Interviewer: Which surface does this antibody Fv cover on its target, a Deinococcus HigB family toxin from a type II toxin-antitoxin system?

The target: MNVITSATLRRVQAEYPDAAAALEEWHTIVRRSTFANFAEIRDAFATASWVGPDYVIFNIRGNHYRLITRVNFPYQSFFLKHFLTHTEYDHWEP

The starting design: VH: EVQLVQSGAEVKKPGSSVKVSCKASGGIFSYFRYSWVRQAPGQGLEWMGGIIPLLDLINYAQKFQGRVTITADESTSTAYMELSSLRSEDTAVYYCARGPIGETVLYSWGQGTLVTVSS VL: NFMLTQPHSVSESPGKTVTISCTRSSGSFSDSPVYWYQQRPGSAPTTVIYRNTKRPSGVPDRFSGSIDSSSNSASLTISGLKTEDEADYYCQSSEFSTEAMVFGGGTKLTVL

Predicted starting complex, target first:
């Protein structure tokens, strides 16, 4: 599947050097895959979250970061929307 | 700790509208899922709709589609629910609640806002 | 949309165990987890179980959640019942594709 855009991904990797290797690993899996639905994404990324109707949230570098994407299955693309730290994203537990 | 503070009780006439506010504190406002849930006297909880401000996603329960409008104002960290064409059966406590974007859990709840609709 | 069905009321004595059921009419709790809420009179609900089986910090370990895929149901089990457990209990889940939320009708727990 395509990542829109690779320039955005490289910018995030530069801004968050400790996530750069994990983001590259994520990109390698996605680039080599042809996902038809969210179930296939979860088979490859067991901790991925669905936010209907078309968002997918990935855990990056274990539980440290969240990569928020929109997916278009017919177009076989992930659109990079946000990259958040665990602290910014996870405030629901006491 | 209550992190969601709602506007005060309101008495409304049938056919009017009500707009309830929900001021959030703690965390970055737009990084949560906000929902509106009502409870008529002696009745159960009923989801009305919700908003994820970061993703610009709004979802309404089918029952309230066309009568409910949910908005958010990041500059004031406030979510809003407006219910129009009020009827006596809309008399209820209206709660705002929030949770993480990636789940549908309603972890933090406001104190509730009583809306009474009477002729 | 789907429905979540709960018993209207349950009762049990202090120190005993009670189970509150939540049956889902369509879809599965594997795709869209169940959440459980406790509501005491005059108060907003609080979360007692999330993501089918997990307890938030501060919830006693006598509260537990389980799923039965064969009956498409979830259960909240409260052991060692205390009088402070007397409350209304709601299950909640969502439609997978849209994430529209649905509550069960609620169960009044009486501790006699």

Designer: It covers strands bearing W50, V51, Y55 and H82, and the tail from E88 onward. Everything said here about binding, structures and outcomes alike, is computed rather than measured. Numbering is sequential along each chain, and residues without VH or VL belong to the target. Each variant builds on the baseline, the best design so far.

Interviewer: What about VH F to H at position 32, which touches H91, with VL E to S at position 99, which touches V51 and G52?

Designer: The predicted effect is positive, and both carry forward. Histidine only grazes H91, while serine loses V51 but keeps the hydrogen bond to G52's backbone. These contacts don't explain the gain.

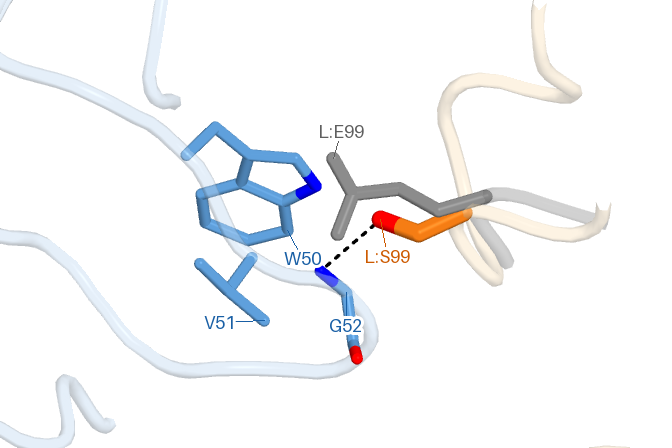
VL E to S at position 99 near W50, V51 and G52, with the old side chain gray, the new orange and target residues blue. In every panel, a dashed line is a polar contact in that particular model; a bond that most other predictions lack is treated as absent in the text.

Interviewer: And VH L to S at position 57 with I to W at position 101?

Designer: The originals rest on Y55 and Y89, respectively. The pair scores below the baseline. Tryptophan adds V51, I57 and I68, but serine nearly leaves Y55 and VH G102 loses its hydrogen bond to Y89, possibly outweighing that gain.

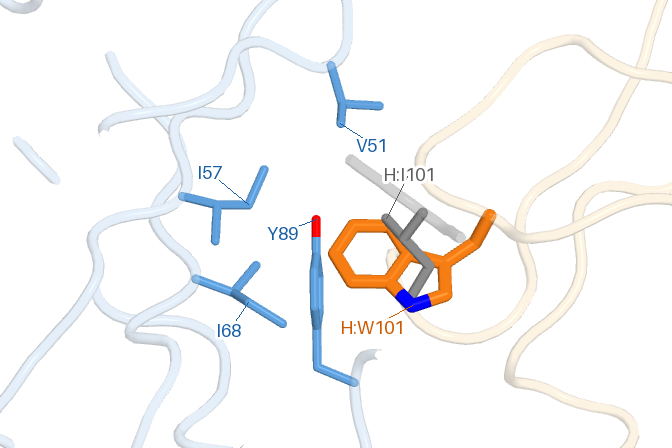
VH I to W at position 101, with V51, I57, I68 and Y89.

Interviewer: VH L to Y at position 54, which lies against H82?

Designer: The calculation strongly disfavors it. Tyrosine hydrogen-bonds to H82 and reaches L84, so contacts alone don't explain this; perhaps the ring fits poorly.

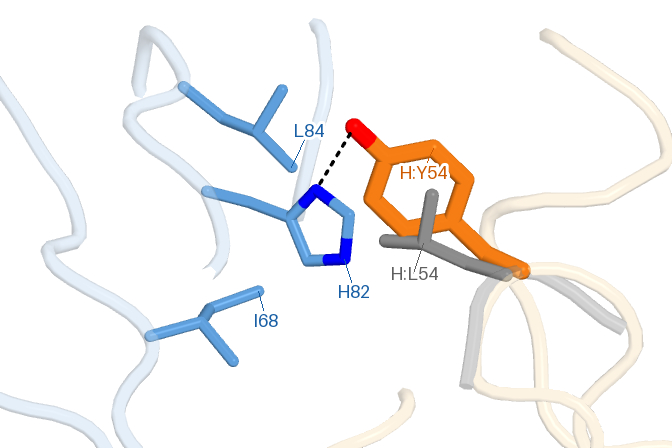
VH L to Y at position 54, with I68, H82 and L84.

Interviewer: Suppose VH takes Y to T at position 31, P to N at position 100 and I to M at position 101, and VL takes S to D at position 97?

Designer: VH Y31 touches L84 and E88, VH P100 grazes D90, VH I101 meets Y89, and VL S97 brushes W50, G52 and P53. The variant is favored and becomes the baseline. Threonine hydrogen-bonds to H91 and E88's backbone, and asparagine to the backbones of H91 and W92. Methionine adds I68, while aspartate stays peripheral. Small polar groups probably suit the tail's exposed backbone, though no substitution is isolated.

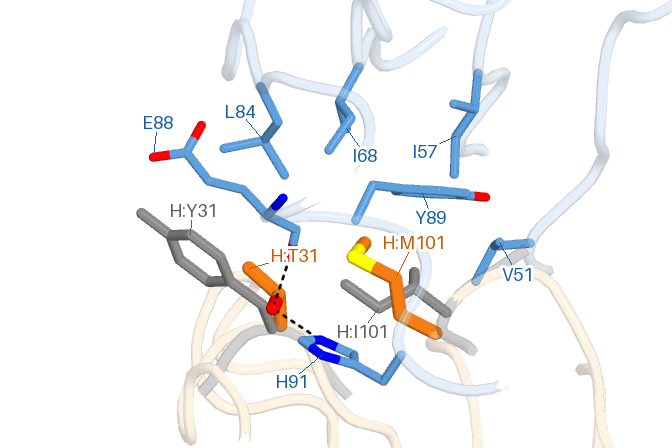
VH Y to T at position 31 and I to M at position 101, with I68, E88, Y89 and H91.

Interviewer: VH G to W at position 102 with Y to L at position 107?

Designer: Glycine skims W50, V51 and Y89; tyrosine covers H91 and W92. The predicted effect is negative. Tryptophan meets S49, I57 and Y89, but leucine and VH T31 both lose H91 contacts, suggesting a looser hold on the tail.

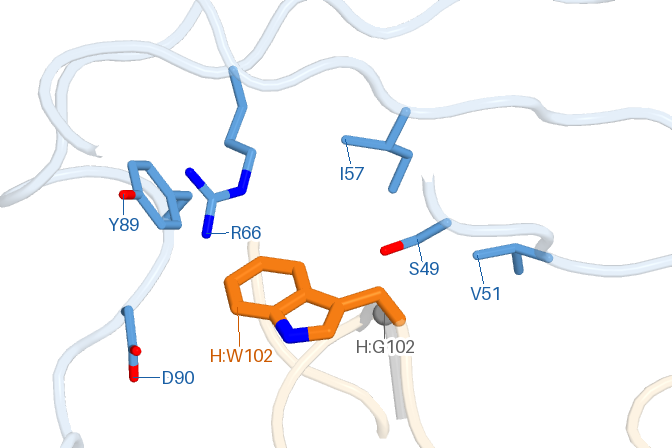
VH G to W at position 102, with S49, I57 and Y89.

Interviewer: Within VH, what about T to Y at position 31, N to G at position 100, G to A at position 102 and L to F at position 106?

Designer: Threonine and asparagine hydrogen-bond to the tail, glycine skims the target, and leucine has no stable contact. This scores below the baseline. Tyrosine regains L84 and E88, and alanine and phenylalanine add little. Losing those hydrogen bonds is the likely cost.

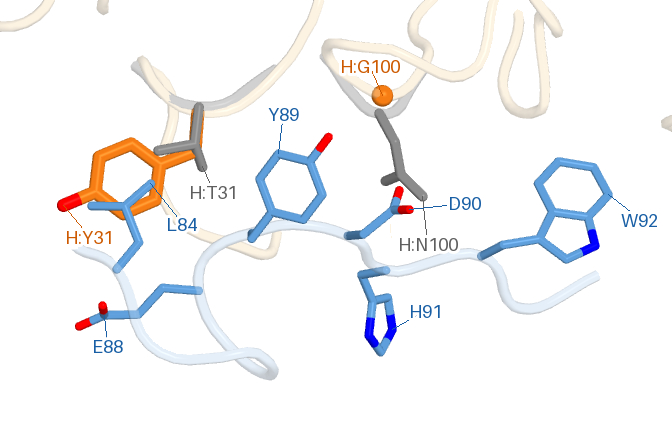
VH T to Y at position 31 and N to G at position 100, with E88, H91 and W92.

Interviewer: And VH T to Y at position 31, N to P at position 100 and Y to A at position 107, plus VL F to L at position 96?

Designer: The VH residues hold the tail, and VL F96 lies against F38 and W50. The calculation disfavors the set. Tyrosine, proline and alanine still touch the tail, but without the hydrogen bonds, and leucine keeps only a backbone bond to W50. Either loss could matter.

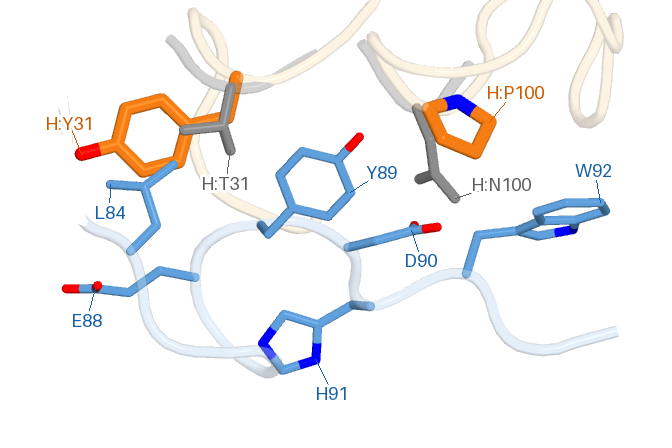
VH T to Y at position 31 and N to P at position 100, with E88, D90 and H91.

Interviewer: VH P to L at position 53, which has no lasting target contact?

Designer: It scores about level, so the baseline stays. Leucine makes no lasting contact either, and small gains by other residues bring no apparent benefit.

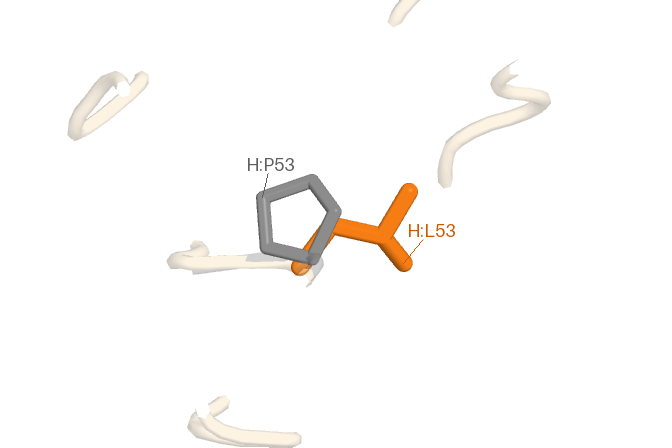
VH P to L at position 53, with no target residue close enough to draw.

Interviewer: VH L to K at position 57, on Y55, with VL S to G at position 99, bonded to G52?

Designer: The predicted effect is negative. Lysine keeps Y55 and adds V51, but glycine loses the bond. That loss, or charge beside a hydrophobic patch, may be responsible.

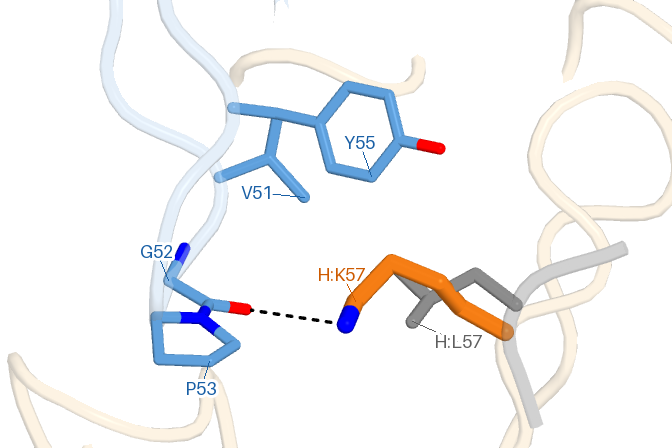
VH L to K at position 57, with V51 and Y55.

Interviewer: How about VH H to V at position 32, with VL Y to F at position 50, F to I at position 96 and D to N at position 97?

Designer: Histidine touches H91, tyrosine W92 and P94, and phenylalanine F38 and W50; aspartate is peripheral. The predicted effect is roughly neutral, and nothing is kept. Most contacts persist, though isoleucine retains only the W50 backbone bond, so that ring may be dispensable.

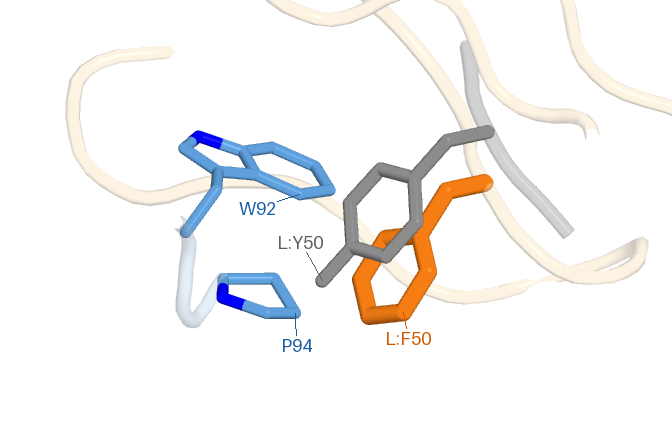
VL Y to F at position 50, with W92 and P94.

Interviewer: VH R to M at position 33, which grazes V51, with L to W at position 55, which touches Y55?

Designer: That scores far below the baseline. Methionine makes no stable contact. Tryptophan spreads onto V51, I57 and I68, while VH M101 loses I68 and VH N100 its W92 bond, suggesting crowding.

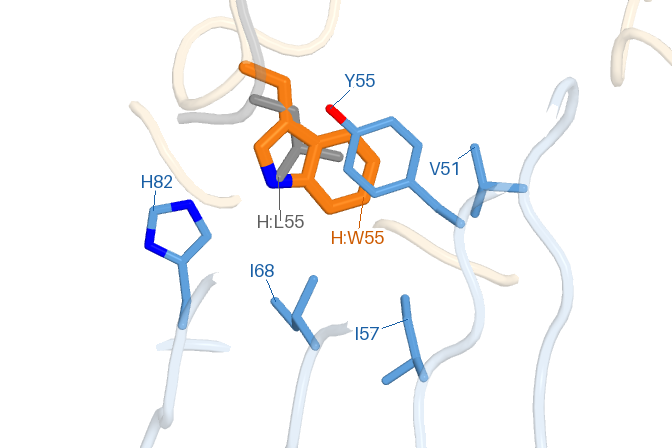
VH L to W at position 55, with V51, Y55, I57 and I68.

Interviewer: What of VH T to K at position 31, L to F at position 55 and N to W at position 100, plus VL Y to I at position 50?

Designer: Leucine touches Y55, and the others hold the tail. The predicted effect is strongly negative. No reliable arrangement emerges, so disruption by bulkier side chains is only a guess.

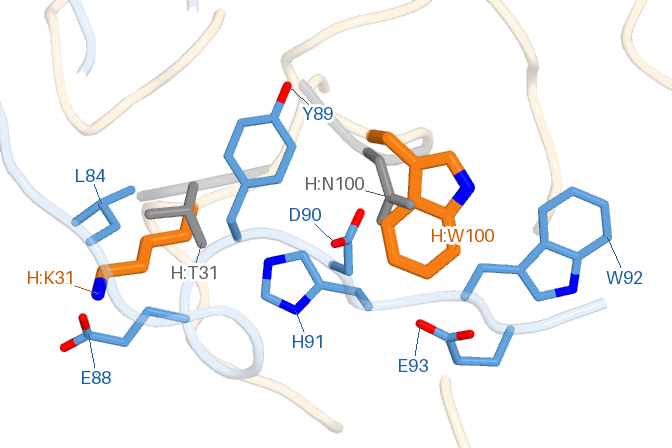
VH N to W at position 100 and T to K at position 31, laid onto the baseline's pose near E88, H91 and W92.

Interviewer: VH Y to F at position 107, against H91 and W92?

Designer: It scores about the same and isn't kept. Both contacts survive, so the hydroxyl seems unnecessary.

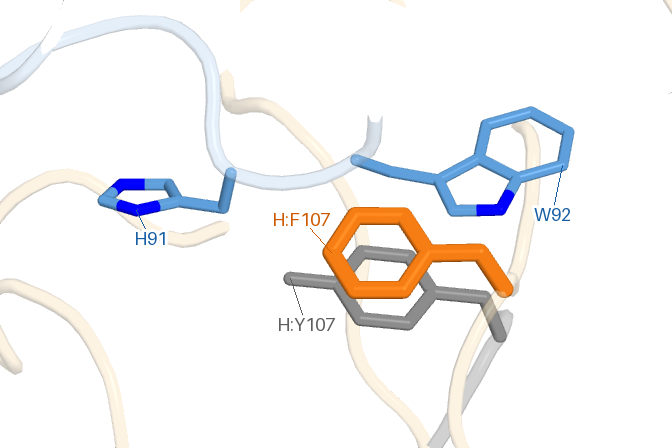
VH Y to F at position 107, with H91 and W92.

Interviewer: VL S to M at position 57, which just reaches P94?

Designer: The calculation is essentially indifferent, and serine stays. Methionine also only brushes P94, probably too peripheral to matter.

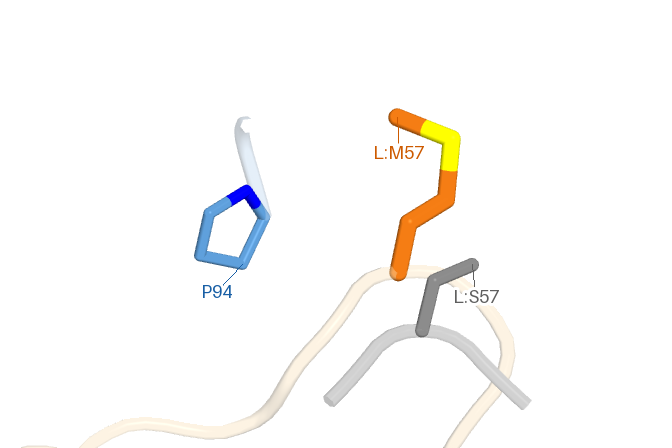
VL S to M at position 57, with P94.

Interviewer: VH V to I at position 105, which rests on W92?

Designer: It scores above the baseline and replaces it. Isoleucine meets P94 instead. VH I28 gains a hydrogen bond to D90 and VH T31 one to Y89's backbone, while some H91 and D90 contacts go. The extra carbon may reseat the tail.

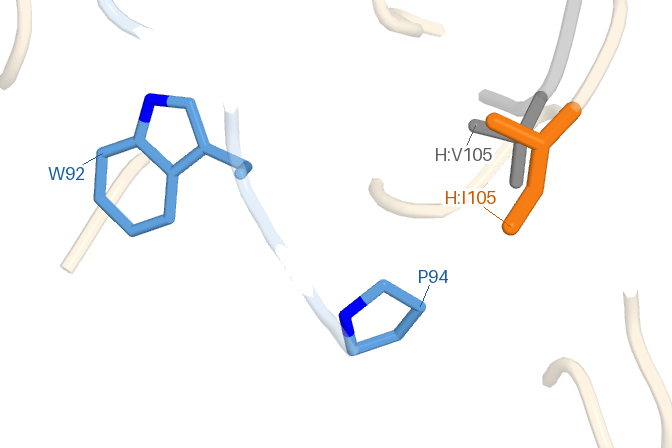
VH V to I at position 105, with W92 and P94.

Interviewer: VH N to T at position 100, now hydrogen-bonded to H91 and W92's backbone?

Designer: The calculation disfavors it. Threonine touches D90 and W92 without those bonds, and the bonds just gained by VH I28 and VH T31 vanish. Asparagine's longer amide apparently helps organize the tail.

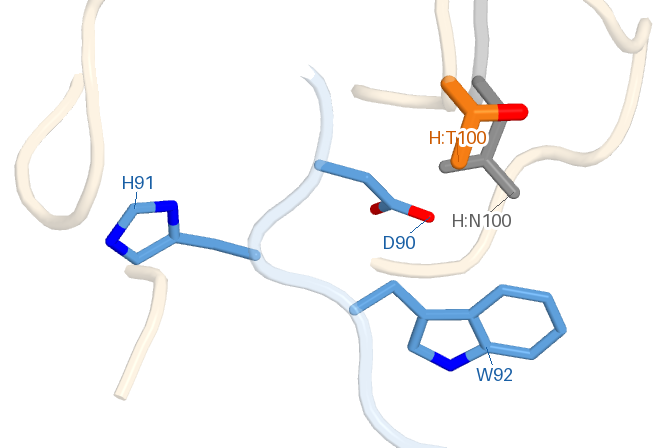
VH N to T at position 100, with D90, H91 and W92.

Interviewer: VH L to G at position 55 and L to W at position 57, both against Y55?

Designer: Together they score below the baseline. Tryptophan covers V51 and Y55 and bonds to G52's backbone, but apparently cannot compensate for glycine scarcely reaching Y55.

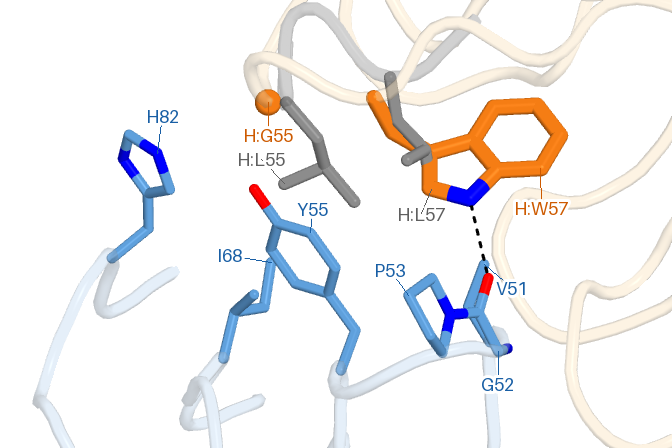
VH L to G at position 55 and L to W at position 57, with V51, G52 and Y55.

Interviewer: And VH G to Y at position 27 and H to E at position 32, with VL F to V at position 96 and S to N at position 99?

Designer: Glycine grazes D90, histidine holds D90 and W92, phenylalanine covers F38 and W50, and serine bonds to G52. The predicted effect is negative. Tyrosine brushes H91, glutamate bonds to it, and asparagine keeps G52, but valine almost loses W50. That loss, or glutamate's charge near D90, could explain it.

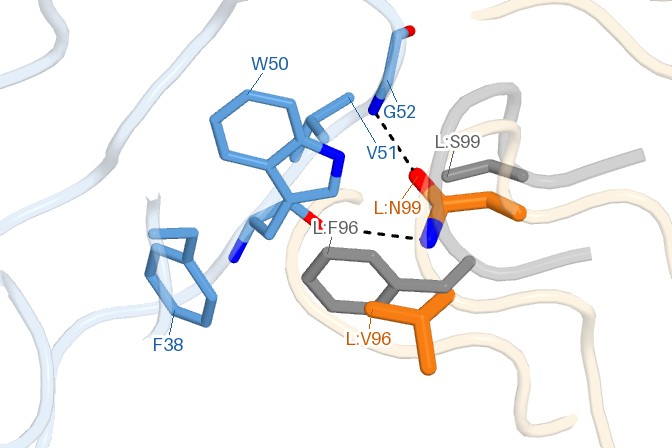
VL F to V at position 96 and S to N at position 99, with F38, W50 and G52.

Interviewer: Which design comes out best?

Designer: The one carrying VH T31, H32, N100, M101 and I105 with VL D97 and S99. In the predictions it scores far above the start, with a confidently modelled interface.

Its sequence: VH: EVQLVQSGAEVKKPGSSVKVSCKASGGIFSTHRYSWVRQAPGQGLEWMGGIIPLLDLINYAQKFQGRVTITADESTSTAYMELSSLRSEDTAVYYCARGNMGETILYSWGQGTLVTVSS VL: NFMLTQPHSVSESPGKTVTISCTRSSGSFSDSPVYWYQQRPGSAPTTVIYRNTKRPSGVPDRFSGSIDSSSNSASLTISGLKTEDEADYYCQSSEFDTSAMVFGGGTKLTVL

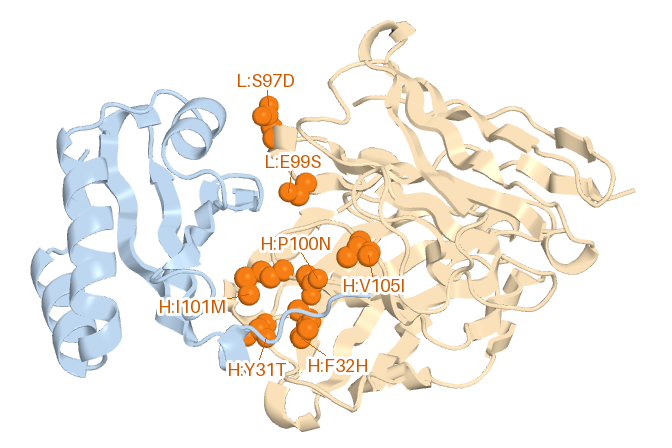
The whole final complex, target pale blue and binder pale orange, with side chains that differ from the start as orange spheres.

Interviewer: So what does this target want from a binder?

Designer: Along the tail, the predictions favor compact hydrogen-bonding side chains at VH 31, 32 and especially 100, where asparagine is preferred. Around W92 and P94, they favor isoleucine at VH 105 and rings at VH 107 and VL 50. VH R98 and VL R51 form modelled salt bridges with D90 and E93.

On the strands, they favor moderate hydrophobic side chains: leucines at VH 54, 55 and 57 against H82 and Y55, and methionine at VH 101 against I57, I68 and nearby Y89. VL 96 and 99 supply hydrogen bonds to W50 and G52. Variants that put bulky aromatics on the strands or strip hydrogen bonds from the tail's backbone are disfavored, even when they add contacts.